# An antibody Fv against a nucleotidyltransferase domain-containing protein from Pseudomonadota

Target sequence: MTGMDLTPEQGATLQVLLRRFLPGVTVWAYGSRVKGTARPYSDLDLMVFTTPAQSSLVSELREALDESNLPFLVDVLVWDDLPASFHRNIEEKYAVVQEGNENQR

Starting Fv, numbered sequentially along each chain: VH: QVQLQQSGAELVRAGSSVKMSCKASGYTFTKSWLNWVKQRPGQGLEWIGYIKPKDGFKSYNEKFKGKTTLTVDRSSSTAYMQLRSLTSEDAAVYFCARYERVGVELVVNVFASWGQGTTLTVSS VL: DIQMTQTTSSLSASLGDRVTISCRASQDIDFKLNWYQQKPDGTVKLLIYYASNLHSGVPSRFSGSGSGTDYSLTISNLEHEDIATYFCQQRKDIHRTFGGGTKLEIK

The structures and binding effects described here are all computational predictions, not experimental measurements.

## CDR-H3 and CDR-L3

The first round, VH Arg101Asn + VL Asp93Ser, gives a design less likely to bind, by the model, and the starting Fv remains the working design. VH Arg101 forms a salt bridge with target Asp66, lies against Arg62 and hydrogen-bonds to the backbone of Arg62 and Val74; the short, neutral asparagine only grazes Asp66. VL Ser93 likewise gives up the aspartate's salt bridge to target Arg39. Either loss could be responsible.

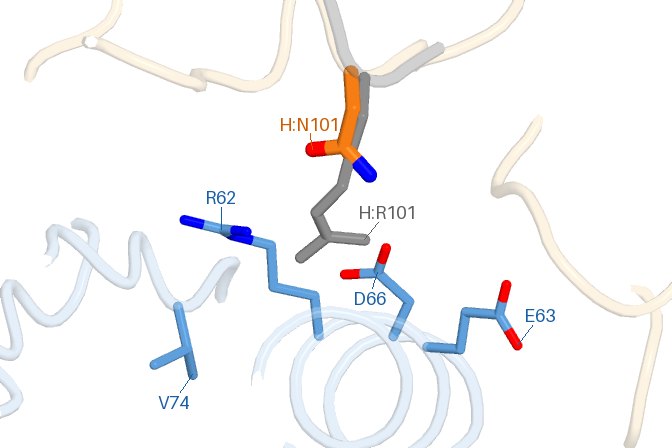
VH Arg101Asn beside target Arg62, Glu63, Asp66 and Val74, with the old side chain gray, the new one orange and the target's residues blue. These views use one predicted model apiece and draw its polar contacts as dashes; the text goes by what most predictions agree on, which may be fewer bonds.

VH Arg101Lys + VL Arg91Tyr also lowers the modelled chance of binding and is dropped. Lysine keeps the bridge to target Asp66 but lacks the guanidinium group and loses the backbone hydrogen bonds. VL Arg91 pairs with target Asp43 and Asp75, which the uncharged tyrosine hardly reaches. Keeping the charge at VH 101 is not enough to offset these losses.

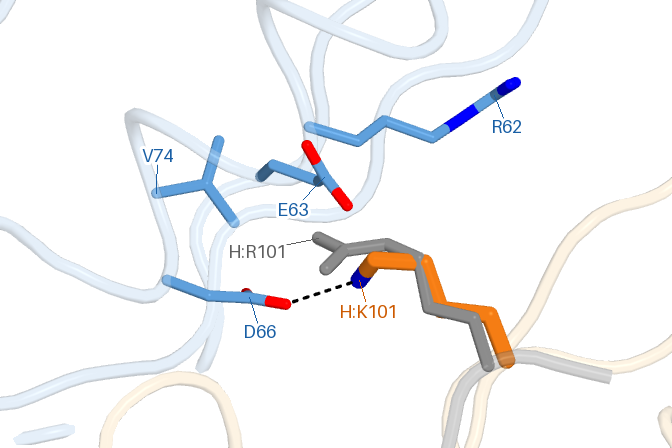
VH Arg101Lys with target Arg62, Glu63, Asp66 and Val74.

With VL Lys92Tyr, the model finds binding more likely, and this becomes the working design. The lysine only brushes target Ser32, Ser42 and Asp43, whereas tyrosine rests against Ser32 and Thr37 and hydrogen-bonds to Thr37. The ring probably fills an underused patch. Elsewhere, VH Asn109 gains hydrogen bonds to target Asp75, while VH Trp33 loses one to the Asp66 backbone.

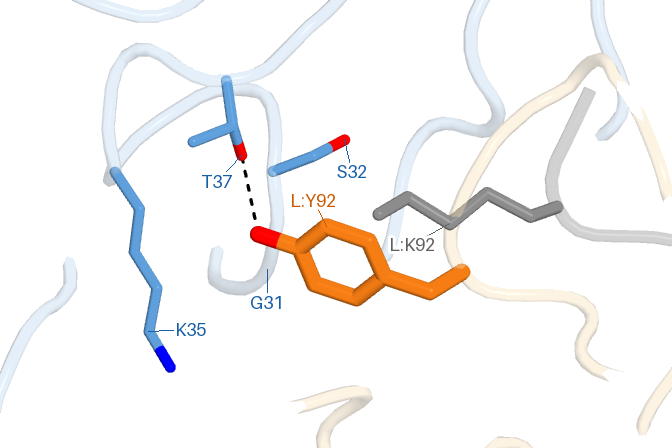
VL Lys92Tyr with target Gly31, Ser32, Lys35 and Thr37.

VH Leu106Ile leaves predicted binding about the same and is not kept. Both isomers sit against target Leu77, Leu82 and Phe86, a hydrophobic patch that seems indifferent to where the side chain branches.

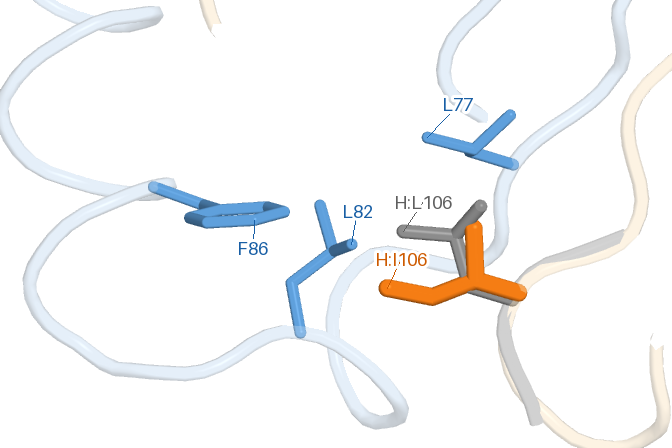
VH Leu106Ile with target Leu77, Leu82 and Phe86.

## Around the target's aspartates

VL Lys32Gly is less likely to bind, by the model, so the lysine stays. Removing this CDR-L1 side chain removes its salt bridge to Asp45, on a target strand. VL Arg91 picks up Asp45, but apparently cannot make up for a dedicated partner.

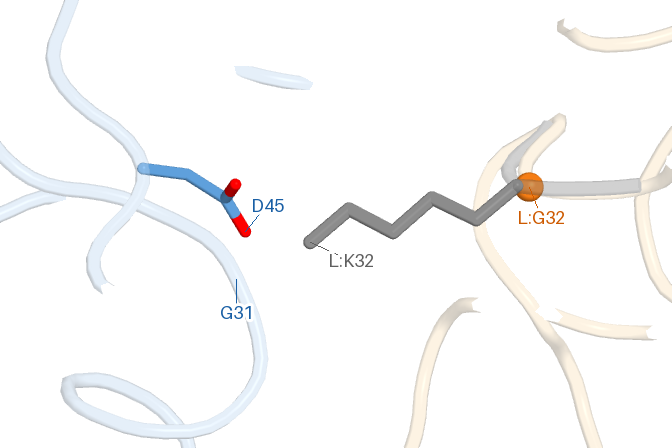
VL Lys32Gly with target Gly31 and Asp45.

The model makes VH Arg101Asp + VL Arg96Tyr far less likely to bind, and both edits are discarded. VH Asp101 puts a negative charge beside target Asp66, turning attraction into repulsion, and loses the hydrogen bond to the Val74 backbone. VL Tyr96 forfeits the arginine's salt bridge to target Asp43. The large drop plausibly reflects damage at both acidic sites.

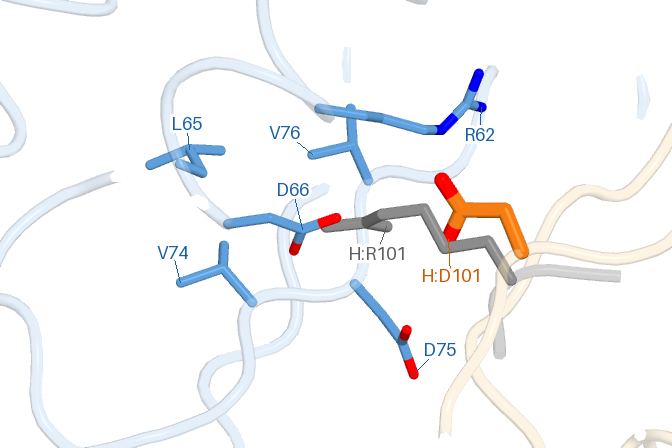
VH Arg101Asp with target Arg62, Leu65, Asp66, Val74, Asp75 and Val76.

Next comes VH Phe57Ile + VH Asn109Arg, which reduces the predicted likelihood of binding and is set aside. In CDR-H2, isoleucine retains target Pro71 but loses Tyr41. VH Arg109 reaches target Asp66 at the expense of the asparagine's hydrogen bonds to Asp75, and VH Arg101 loses its bond to the Val74 backbone. The new salt bridge may simply disturb a better arrangement, though the edits cannot be separated.

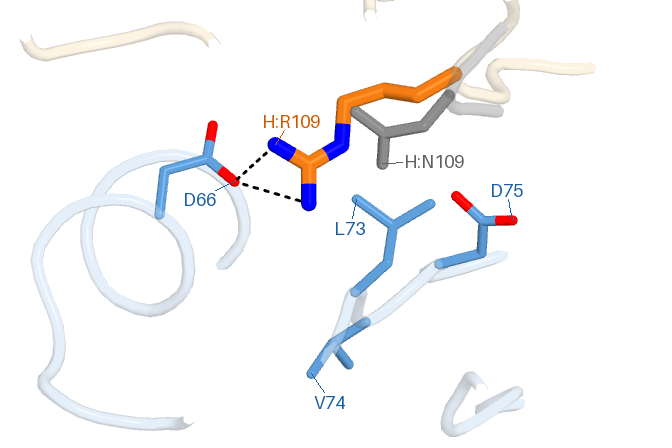
VH Asn109Arg with target Asp66, Leu73, Val74 and Asp75.

## The Pro71 loop and the Asp81 edge

VH Phe57Leu + VL His95Gln makes no real difference to the prediction, and the working design stands. Leucine touches both target Tyr41 and Pro71, as phenylalanine does, suggesting that a ring is optional. VL Gln95 stays against target Arg39 without the histidine's hydrogen bond.

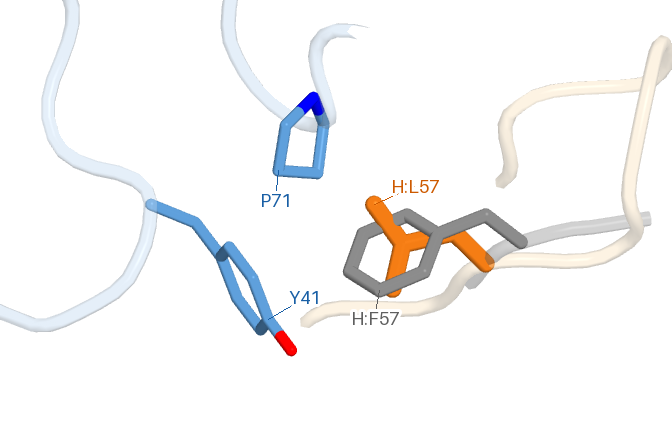
VH Phe57Leu with target Tyr41 and Pro71.

After VH Glu105Thr, binding is about as likely as before, by the model, so the edit is left behind. This CDR-H3 glutamate only skims target Asp81. Threonine makes closer contact and removes a negative charge, to no evident benefit.

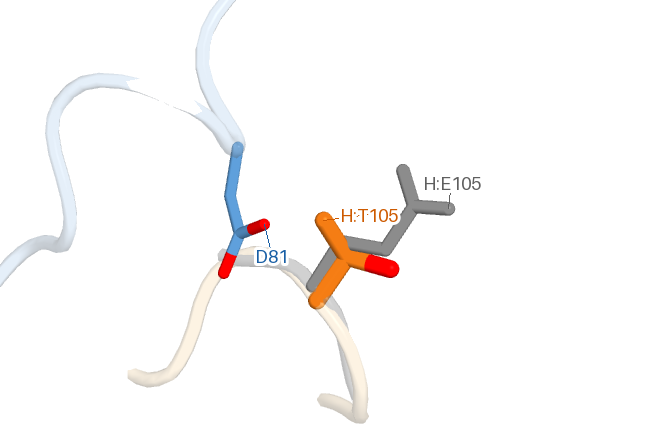
VH Glu105Thr with target Asp81.

VH Trp33Phe + VL Ile94Leu raises the modelled likelihood of binding, and both edits enter the working design. In CDR-H1, phenylalanine covers the same target residues as tryptophan: Pro71, Phe72 and Leu73. VL Leu94 keeps the isoleucine's contacts with target Arg39 and Tyr41. A better fit is possible, but these unchanged partners neither explain the gain nor show which edit supplies it.

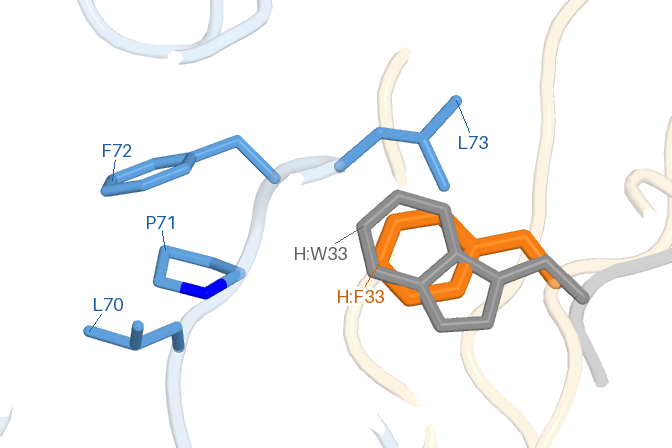
VH Trp33Phe with target Leu70, Pro71, Phe72 and Leu73.

VH Glu105Asp is neutral in the model and is not adopted. The shorter acid pulls back from target Asp81, which the glutamate now touches, so that contact appears to be worth little.

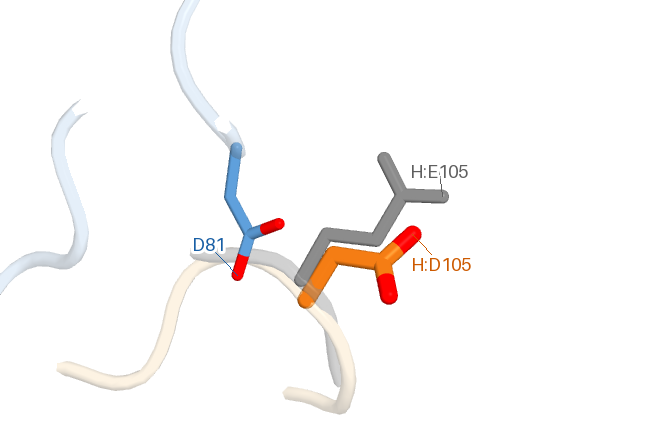
VH Glu105Asp with target Asp81.

With VH Lys52Gln, the design is less likely to bind, by the model, and lysine is retained. Its ammonium group, reaching from CDR-H2, donates hydrogen bonds to the backbone of target Ser68 and Leu70. Glutamine makes only glancing contact with Leu70 and Pro71. VH Lys54 takes over the Ser68 bond, but a long, charged donor at VH 52 seems to suit this loop's carbonyls better.

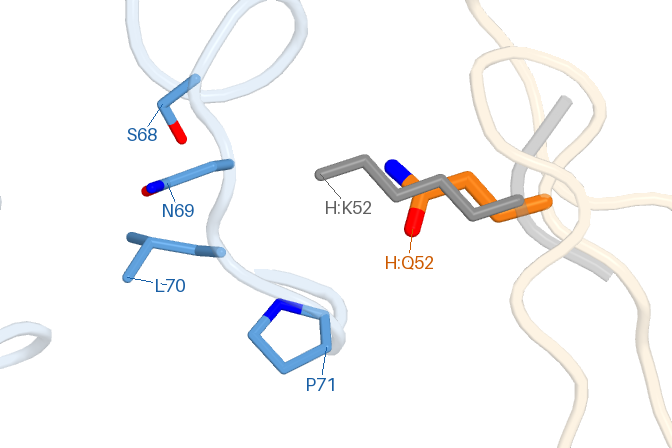
VH Lys52Gln with target Ser68, Asn69, Leu70 and Pro71.

## Leu73 and the surrounding contacts

The model rates VH Tyr99Pro + VL His95Pro more likely to bind, and the pair is carried forward. VH Pro99 keeps the tyrosine's contact with target Leu73, while VL Pro95 largely withdraws from Arg39. The gains lie nearby: VH Asn109 hydrogen-bonds to the target's Val74 backbone, VL Asp93 to Ser42, and the VL Tyr92 backbone to Ser32, although that tyrosine loses its Thr37 bond. Proline restricts the backbone, so one or both edits may work by reshaping their CDR3 loops.

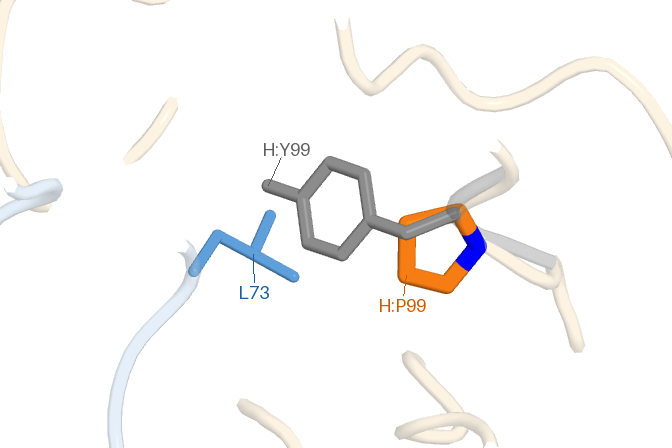
VH Tyr99Pro with target Leu73.

VH Phe57Met does not shift the predicted chance of binding appreciably, and phenylalanine stays. Like leucine, methionine spans target Tyr41 and Pro71, again suggesting that hydrophobic reach is sufficient.

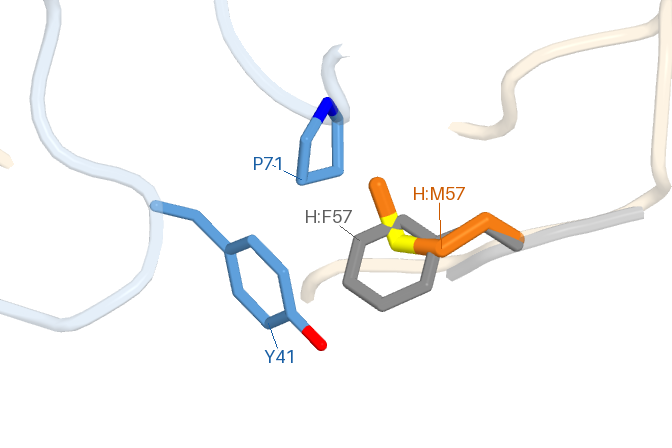
VH Phe57Met with target Tyr41 and Pro71.

For VH Glu105Lys, the prediction is again level, and the working design is unchanged. Lysine touches target Asp81 more than the glutamate does but forms no salt bridge. With acidic, neutral and basic residues faring alike, this position looks peripheral.

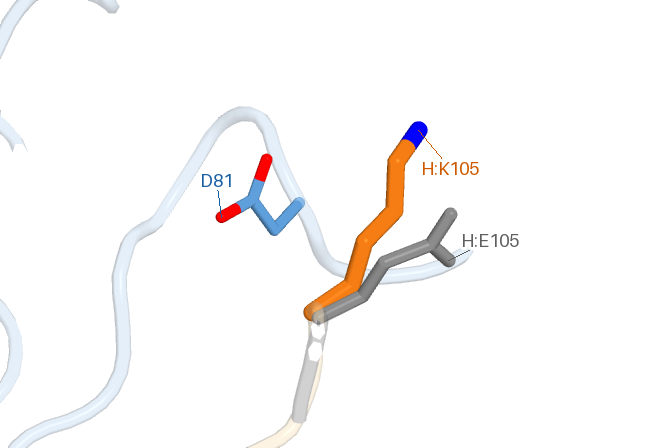
VH Glu105Lys with target Asp81.

VH Pro99Val + VL Arg91Lys is about equally likely to bind, by the model, and is not taken up. Valine still meets target Leu73, and lysine preserves the salt bridges to Asp43 and Asp75 that tyrosine lost. Positive charge appears to be what counts at VL 91, and VH 99 seems not to require proline's rigidity.

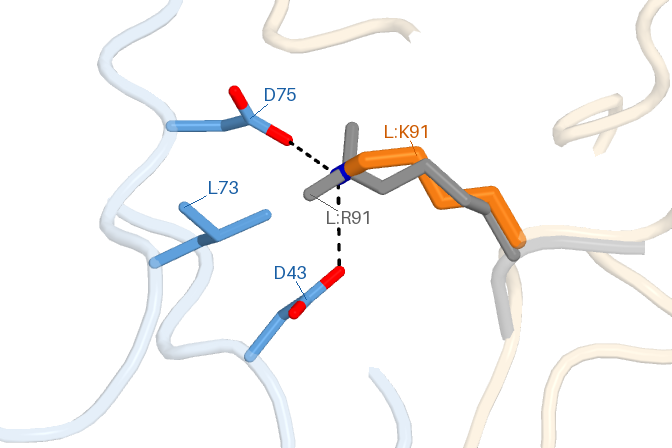
VL Arg91Lys with target Asp43, Leu73 and Asp75.

VH Phe33Tyr makes binding less likely in the model and is rejected. The ring keeps target Pro71, Phe72 and Leu73, and tyrosine adds hydrogen bonds to the backbone of Leu70 and Phe72. The contacts therefore do not explain the loss; burying a hydroxyl may cost more than those bonds return.

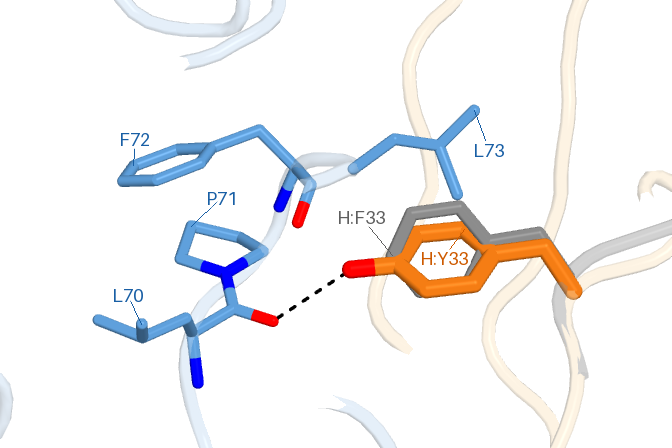
VH Phe33Tyr with target Leu70, Pro71, Phe72 and Leu73.

## The whole interface

The best design carries VH Trp33Phe + VH Tyr99Pro + VL Lys92Tyr + VL Ile94Leu + VL His95Pro. By the model, it is far more likely to bind than the starting Fv, and its interface is confidently predicted.

Final Fv: VH: QVQLQQSGAELVRAGSSVKMSCKASGYTFTKSFLNWVKQRPGQGLEWIGYIKPKDGFKSYNEKFKGKTTLTVDRSSSTAYMQLRSLTSEDAAVYFCARPERVGVELVVNVFASWGQGTTLTVSS VL: DIQMTQTTSSLSASLGDRVTISCRASQDIDFKLNWYQQKPDGTVKLLIYYASNLHSGVPSRFSGSGSGTDYSLTISNLEHEDIATYFCQQRYDLPRTFGGGTKLEIK

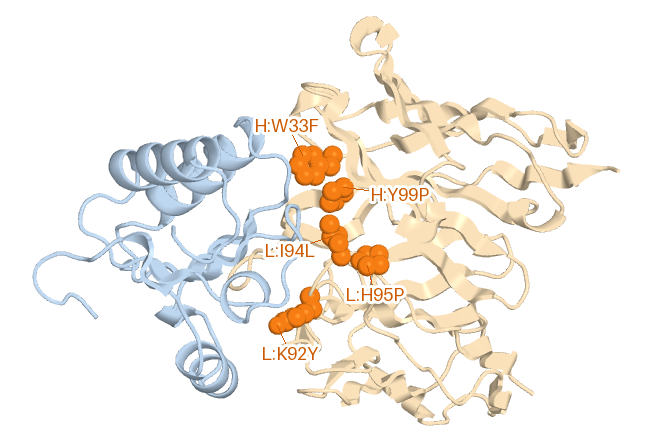
The final complex, with the target pale blue, the binder pale orange and side chains that differ from the start as orange spheres.

The predictions favor positive charges facing the target's aspartates: VL Lys32 at Asp45, arginine or lysine at VL 91 for Asp43 and Asp75, VL Arg96 at Asp43, and VH Arg101 at Asp66. Only VL Lys32 is tested alone, so the case for the others rests on paired edits. Hydrogen bonds to the target's backbone also appear important, from VH Lys52 to Ser68 and Leu70, and from VH Arg101 and VH Asn109 to Val74.

For shape, the model favors phenylalanine at VH 33 over the target's Pro71–Leu73 stretch and tyrosine at VL 92 against Ser32. It accepts phenylalanine, leucine or methionine at VH 57, leucine or isoleucine at VH 106, and proline or valine at VH 99. VL Leu94 and VL Pro95 belong to favorable pairs, while VH 105 tolerates every residue tried.

What the predictions disfavor is stripping the positive charges from those key sites, placing an acid beside target Asp66, or adding a hydroxyl to the ring at VH 33.